User: An arginine on a target helix sits among acidic residues of this antibody's light chain. The target is a cyclic-phosphate processing receiver domain-containing protein from Lactobacillaceae.

Target sequence: MKLFLDDLRNVPEGWELVNTVPELEEVFLKHKDQVTHISLDNSLGWNTPQGKTFVDDFIEHQWDVENIWLHSSDFMAVDYMKEQLDIARRGGVISENIKVQIKNYPEDYK

Starting Fv: VH: EVQLVESGGGLVKPGGSLRLSCAASGYTFSKDVDHWVRQAPGKGLEWIGYINLKNGKTHYNEKFKTRFTISVDKAKNSAYLQMNSLRAEDTAVYYCTRYDPFDYGRYYWGQGTLVTVSS VL: DIQMTQSPSSLSASVGDRVTITCRASEDIDNGLAWYQQKPGKVPKLLIYDASNLETGVPSRFSGTGSGTDYTLTISSLQPEDVATYFCQQDEKTPWTFGQGTKLEIK

How do they meet?

Model: Structures and binding outcomes here are computed, so experiments could disagree. Numbering is sequential along each chain; H: and L: mark heavy and light chains, and target residues are unprefixed.

That arginine, Arg90, forms salt bridges with L:Asp50 and L:Glu92. The heavy chain covers Gly91 through Val93 and reaches Glu60 and Gln62. Each round is compared with the parent sequence, the best design so far.

User: With H:G56L, H:F102Y and H:Y104H, would binding get stronger?

Model: Yes, it is predicted to, making this the parent sequence. H:Phe102 packs against Ile59 and Glu60; tyrosine keeps the Glu60 packing and adds a hydrogen bond to it, plausibly through its hydroxyl. H:His104 grazes Gln84 and Ile87, and H:Leu56 makes no lasting contact. No mutation earns sole credit.

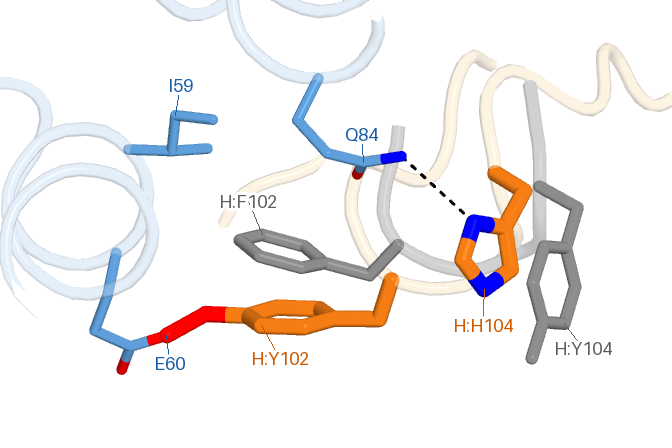
H:F102Y and H:Y104H near Ile59, Glu60 and Gln84, with old side chains gray, new ones orange and target residues blue. Dashes in these pictures mark polar contacts in a single prediction; the text goes by what most predictions agree on, which may be fewer bonds.

User: Should H:N52S, H:Y102E and L:N31F be avoided?

Model: Together, yes: predicted binding drops. H:Asn52 hydrogen-bonds to Gln62 and the Gly92 backbone, which serine seems too short to do. H:Glu102 puts negative charge beside Glu60, probably repelling it.

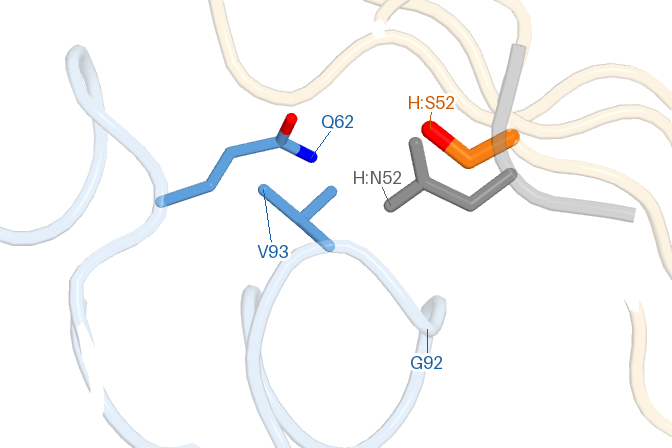
H:N52S near Gln62 and Gly92.

User: What do H:N55F, H:P101K and L:N31L do to affinity?

Model: They reduce it, in the prediction. H:Lys101 adds a salt bridge to Glu60 and H:Phe55 packs on Gln62, but H:Asn52 loses its Gln62 bond and H:Tyr102 its Glu60 packing. The new contacts may displace better ones.

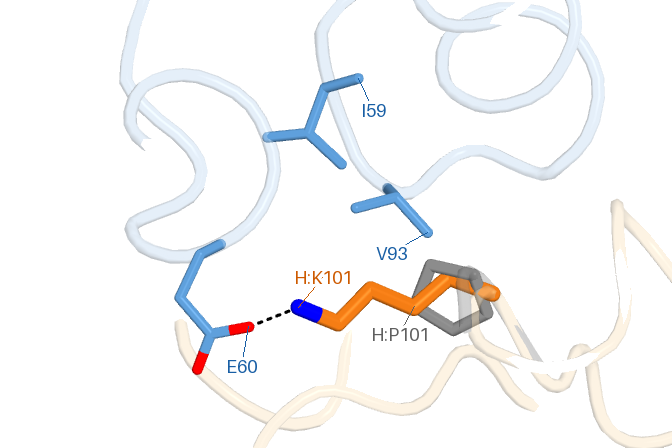
H:P101K near Glu60 and Val93.

User: Would H:K31N, H:Y107F and L:T94S strengthen binding?

Model: No, modelled binding stays about the same. H:Asn31 gives up lysine's salt bridge to Glu60, H:Tyr102 loses its hydrogen bond, and L:Ser94 still bonds to Glu96. That salt bridge looks dispensable.

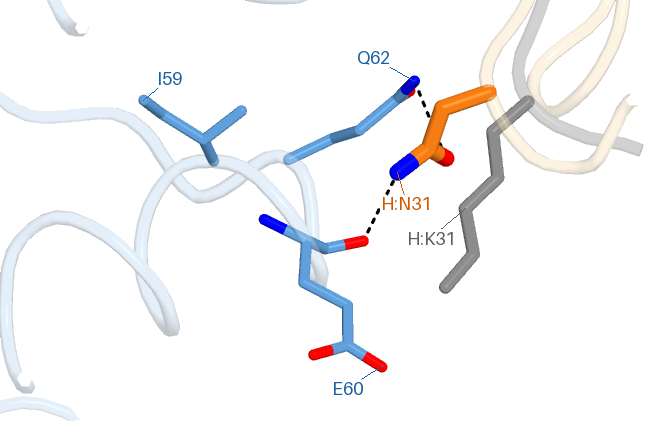
H:K31N near Glu60 and Gln62.

User: Should I avoid H:N55H, L:G32Q and L:T94R?

Model: As a set, yes: predicted binding falls sharply, with no reliable pose to inspect. Arginine might seem suited to Glu96, but it replaces the small threonine hydrogen-bonded there. Glutamine could also crowd Arg90.

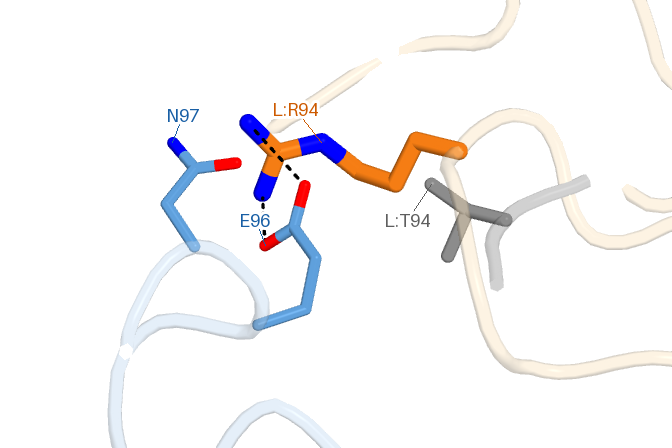
L:T94R near Glu96 and Asn97.

User: How do H:V33I, H:N52D and L:D91N affect affinity?

Model: They greatly reduce predicted affinity, leaving the pose uncertain. H:Val33 lies against Gly92 and Val93, perhaps without room to grow. Aspartate lacks the amide donor that H:Asn52 can offer the Gly92 backbone.

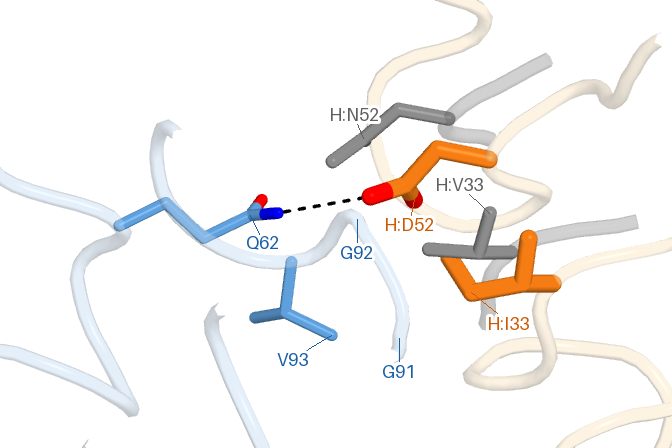
H:V33I and H:N52D near Gln62, Gly92 and Val93.

User: Would binding strengthen with H:V33L, H:N55W and H:Y99L?

Model: No, it is predicted to weaken greatly, and no dependable pose emerges. In the parent sequence, H:Tyr99 hydrogen-bonds to the Ile87 and Ala88 backbone and packs on Gly91 and Val93. Leucine has neither its reach nor its hydroxyl.

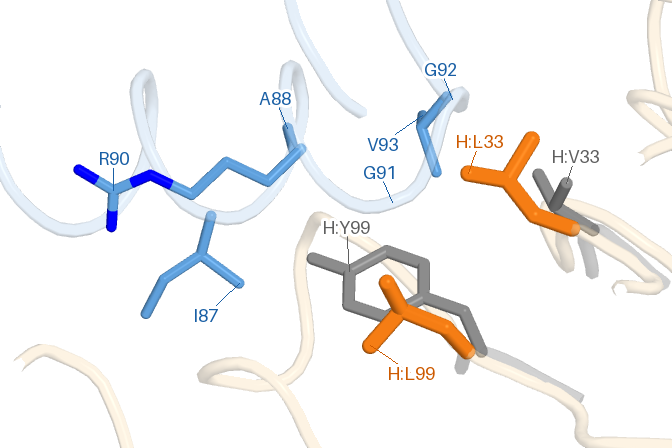
H:Y99L and H:V33L laid onto the parent sequence's pose, near Ile87, Gly91 and Val93.

User: Should H:K31R, H:Y102K and L:I29L be avoided?

Model: Not necessarily; they are predicted to be neutral. H:Arg31 preserves the Glu60 salt bridge, while H:Lys102 loses tyrosine's contacts. The contacts don't explain why that loss is tolerated.

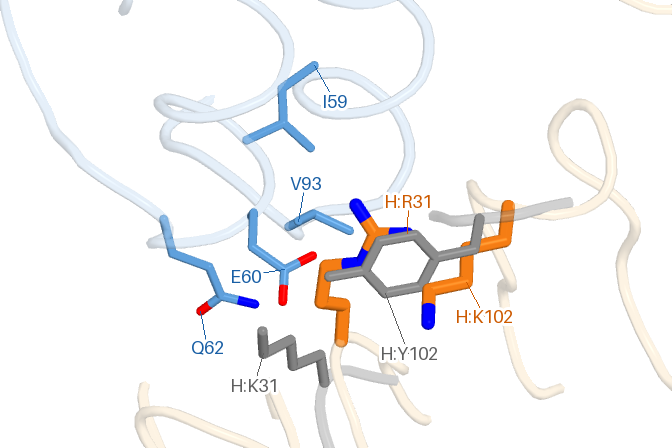
H:K31R and H:Y102K near Glu60.

User: What happens to affinity with H:H35F, H:Y102R and L:D30E?

Model: Computed affinity falls. H:Arg102 forms a salt bridge with Glu60, but H:Phe35 cannot make histidine's hydrogen bond to the Gly91 backbone, and L:Glu30 loses aspartate's salt bridge to Lys82. Those losses may outweigh the gain.

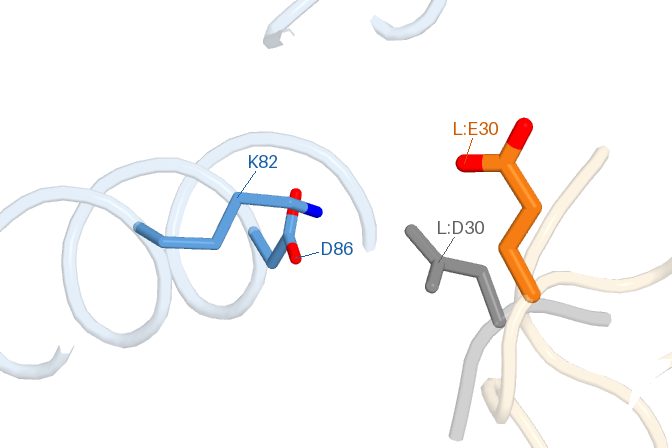
L:D30E near Lys82 and Asp86.

User: If the binder carried H:Y50R, H:Y99R and H:Y107I, would it bind more strongly?

Model: No, it is expected to weaken instead. H:Arg50 gains a salt bridge to Glu96, but H:Arg99 only brushes Ile87 and Gly91, without tyrosine's backbone bonds. H:Pro101 and H:Tyr102 also lose packing, suggesting a loosened CDR-H3.

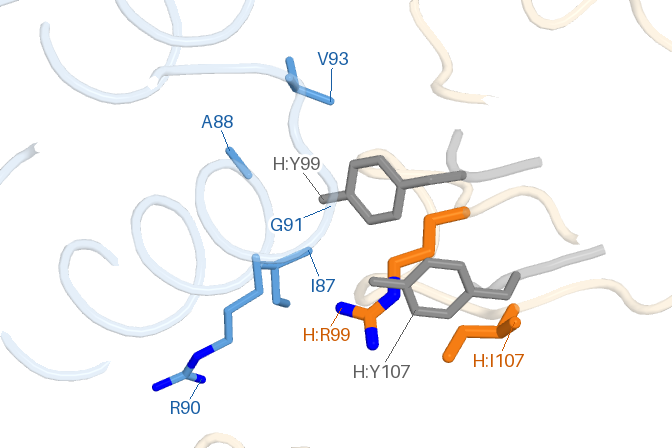
H:Y99R and H:Y107I near Ile87, Arg90 and Gly91.

User: Are H:N52H, H:P101R and L:D91Y mutations to avoid?

Model: In combination, yes: modelled binding drops steeply, with no trustworthy pose. Histidine may not fit asparagine's place between Gln62 and Gly92, and replacing proline could relax the loop over Val93.

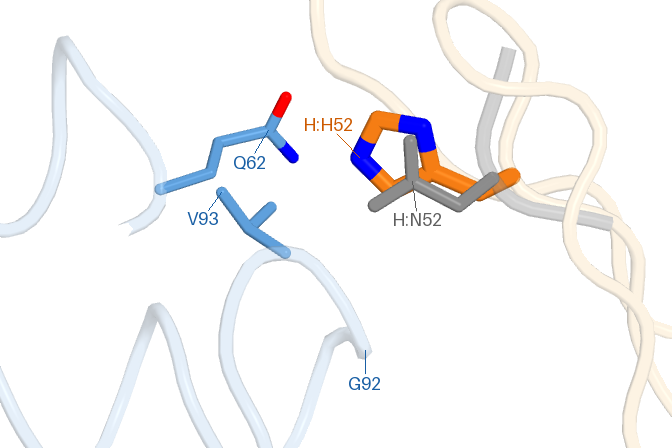
H:N52H near Gln62 and Gly92.

User: What do H:Y99R, H:Y107N and L:N53S do to affinity?

Model: They lower predicted affinity. H:Arg99 packs only on Gly91, again missing the backbone bonds, and L:Ser53 loses asparagine's hydrogen bond to Glu83. Tyrosine's loss is a recurring suspect.

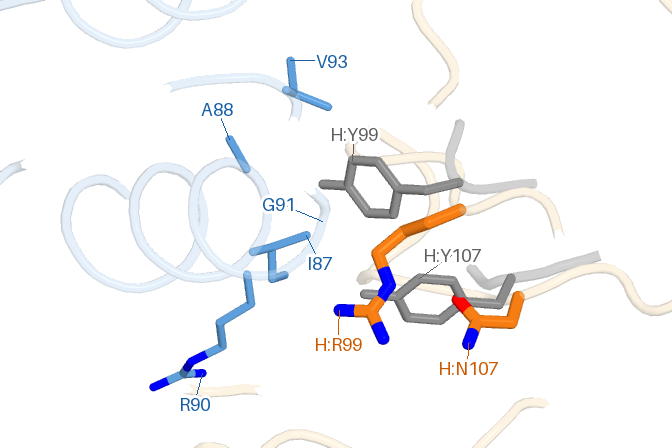
H:Y99R and H:Y107N near Ile87 and Gly91.

User: Would H:Y99I, H:Y107N and L:E92W tighten binding?

Model: No, predicted binding is far weaker. H:Ile99 makes no lasting contact. L:Trp92 packs on Arg90 but forfeits glutamate's salt bridges to Arg89 and Arg90, and a new bridge from L:Asp91 to Arg90 apparently cannot compensate.

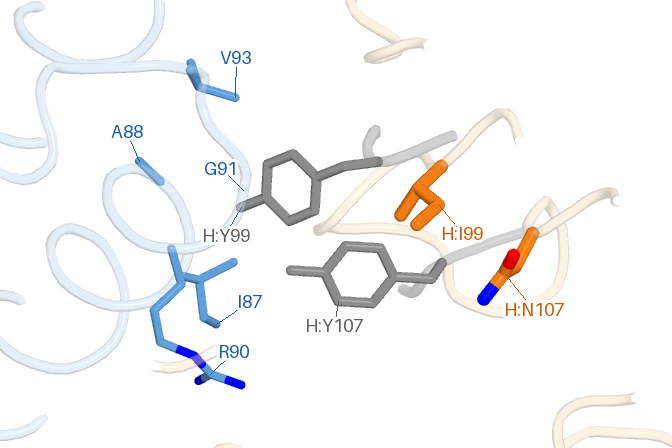
H:Y99I and H:Y107N near Ile87, Arg90 and Gly91.

User: Should H:K31L, H:D100K and L:S52T be avoided?

Model: No, they boost predicted binding, and this becomes the parent sequence. H:Leu31 trades lysine's polar bonds with Glu60 for packing across Glu60, Gln62 and Val93. H:Lys54 takes up a Glu60 salt bridge and H:Asn55 packs on Gln62, although H:Tyr102's packing and L:Asn53's Glu83 bond go. The other mutations make no lasting contact, but could contribute indirectly.

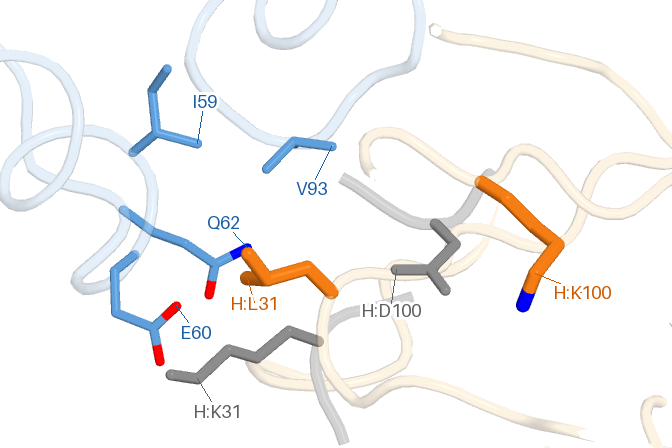
H:K31L and H:D100K, with Glu60, Gln62 and Val93.

User: How does affinity respond to H:L31K, H:G105K and L:D50E?

Model: It declines in the model. H:Lys31 regains the Glu60 salt bridge, but H:Lys54 loses its own, and leucine's wider packing disappears. The lysines may compete. L:Glu50 still pairs with Arg90 but approaches the like-charged Glu83.

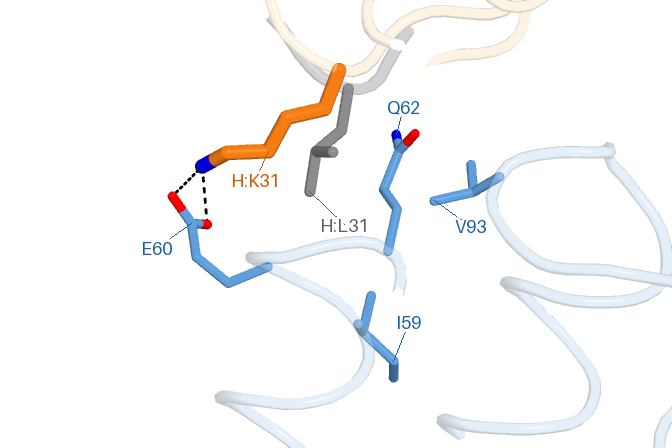
H:L31K near Glu60, Gln62 and Val93.

User: With H:N52Y, H:Y99I and L:T94V, would binding improve?

Model: No, it is predicted to be much weaker, with no credible pose. The replaced side chains hydrogen-bond around Gln62, Ile87 and Glu96, so several anchors probably go together. Valine mimics threonine's shape but lacks its hydroxyl.

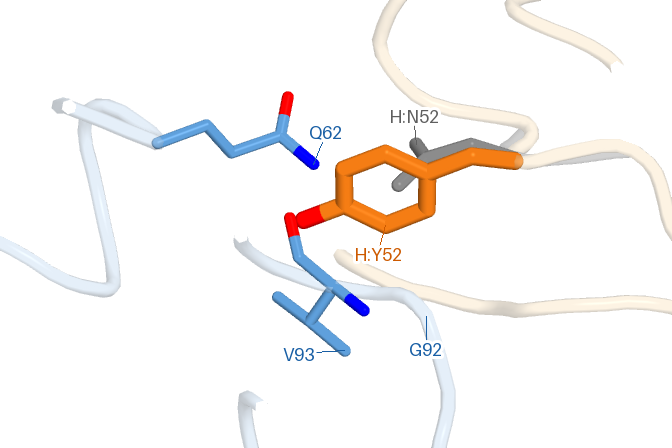
H:N52Y laid onto the parent sequence's pose, near Gln62 and Gly92.

User: Should I steer clear of H:L31K, H:Y102F and H:Y107F?

Model: Together, yes: expected binding drops sharply. Leucine's packing and the H:Lys54 salt bridge vanish again, and H:Phe102 touches Glu60 without hydrogen-bonding. This supports keeping leucine and tyrosine, though neither is tested alone.

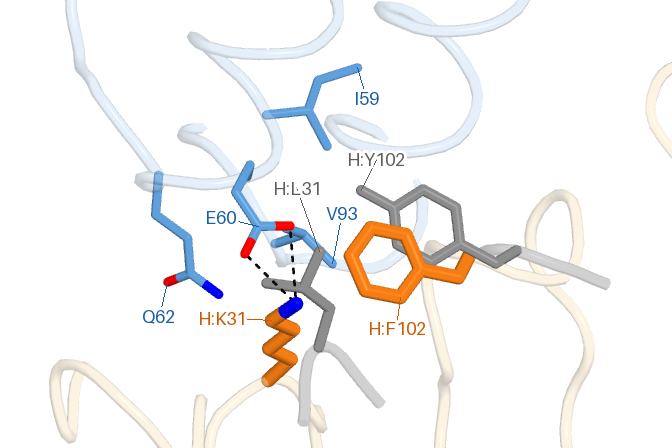
H:L31K and H:Y102F near Glu60, Gln62 and Val93.

User: What do L:N31K, L:D91F and L:T94S do to affinity?

Model: They leave predicted affinity about the same, so the parent sequence stays. L:Phe91 packs on Arg90 as aspartate does, L:Lys31 merely grazes it, and L:Ser94 keeps the Glu96 hydrogen bonds. A small hydroxyl side chain seems sufficient there.

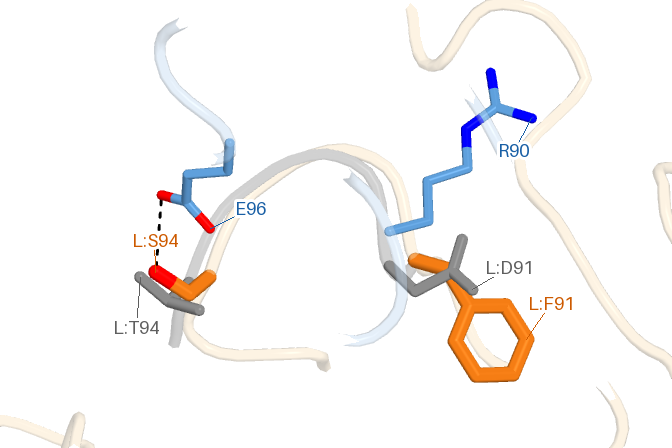
L:T94S and L:D91F near Glu96 and Arg90.

User: Which design is best overall, and what does this target want?

Model: The best carries H:K31L, H:G56L, H:D100K, H:F102Y, H:Y104H and L:S52T. It is predicted to bind far better than the start, with a confidently modelled interface.

Its sequence: VH: EVQLVESGGGLVKPGGSLRLSCAASGYTFSLDVDHWVRQAPGKGLEWIGYINLKNLKTHYNEKFKTRFTISVDKAKNSAYLQMNSLRAEDTAVYYCTRYKPYDHGRYYWGQGTLVTVSS VL: DIQMTQSPSSLSASVGDRVTITCRASEDIDNGLAWYQQKPGKVPKLLIYDATNLETGVPSRFSGTGSGTDYTLTISSLQPEDVATYFCQQDEKTPWTFGQGTKLEIK

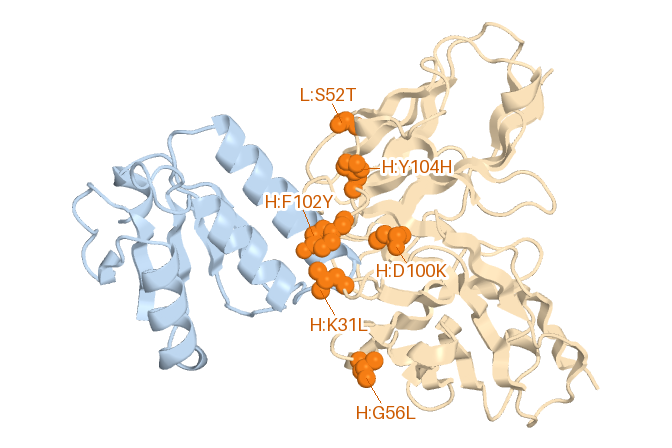
The whole final complex, with the target pale blue, the binder pale orange and side chains that differ from the start as orange spheres.

The predictions favor a close fit over Ile87 and Gly91 through Val93: compact H:Val33 for packing, with H:Tyr99, H:His35 and H:Asn52 hydrogen-bonding to exposed backbone. Around Glu60 and Gln62, they favor hydrophobic H:Leu31, a salt bridge from H:Lys54 and probably H:Tyr102's hydroxyl. Lys82, Arg89 and Arg90 suit the acidic L:Asp30, L:Asp50 and L:Glu92, while Glu96 suits L:Thr94 or serine.

They disfavor replacing H:Tyr99 or H:Asn52, enlarging H:Val33, placing an acid beside Glu60, and gaining salt bridges at the expense of existing hydrogen bonds and packing without a better fit in return. Because the mutations come in groups, each single-position preference remains an inference.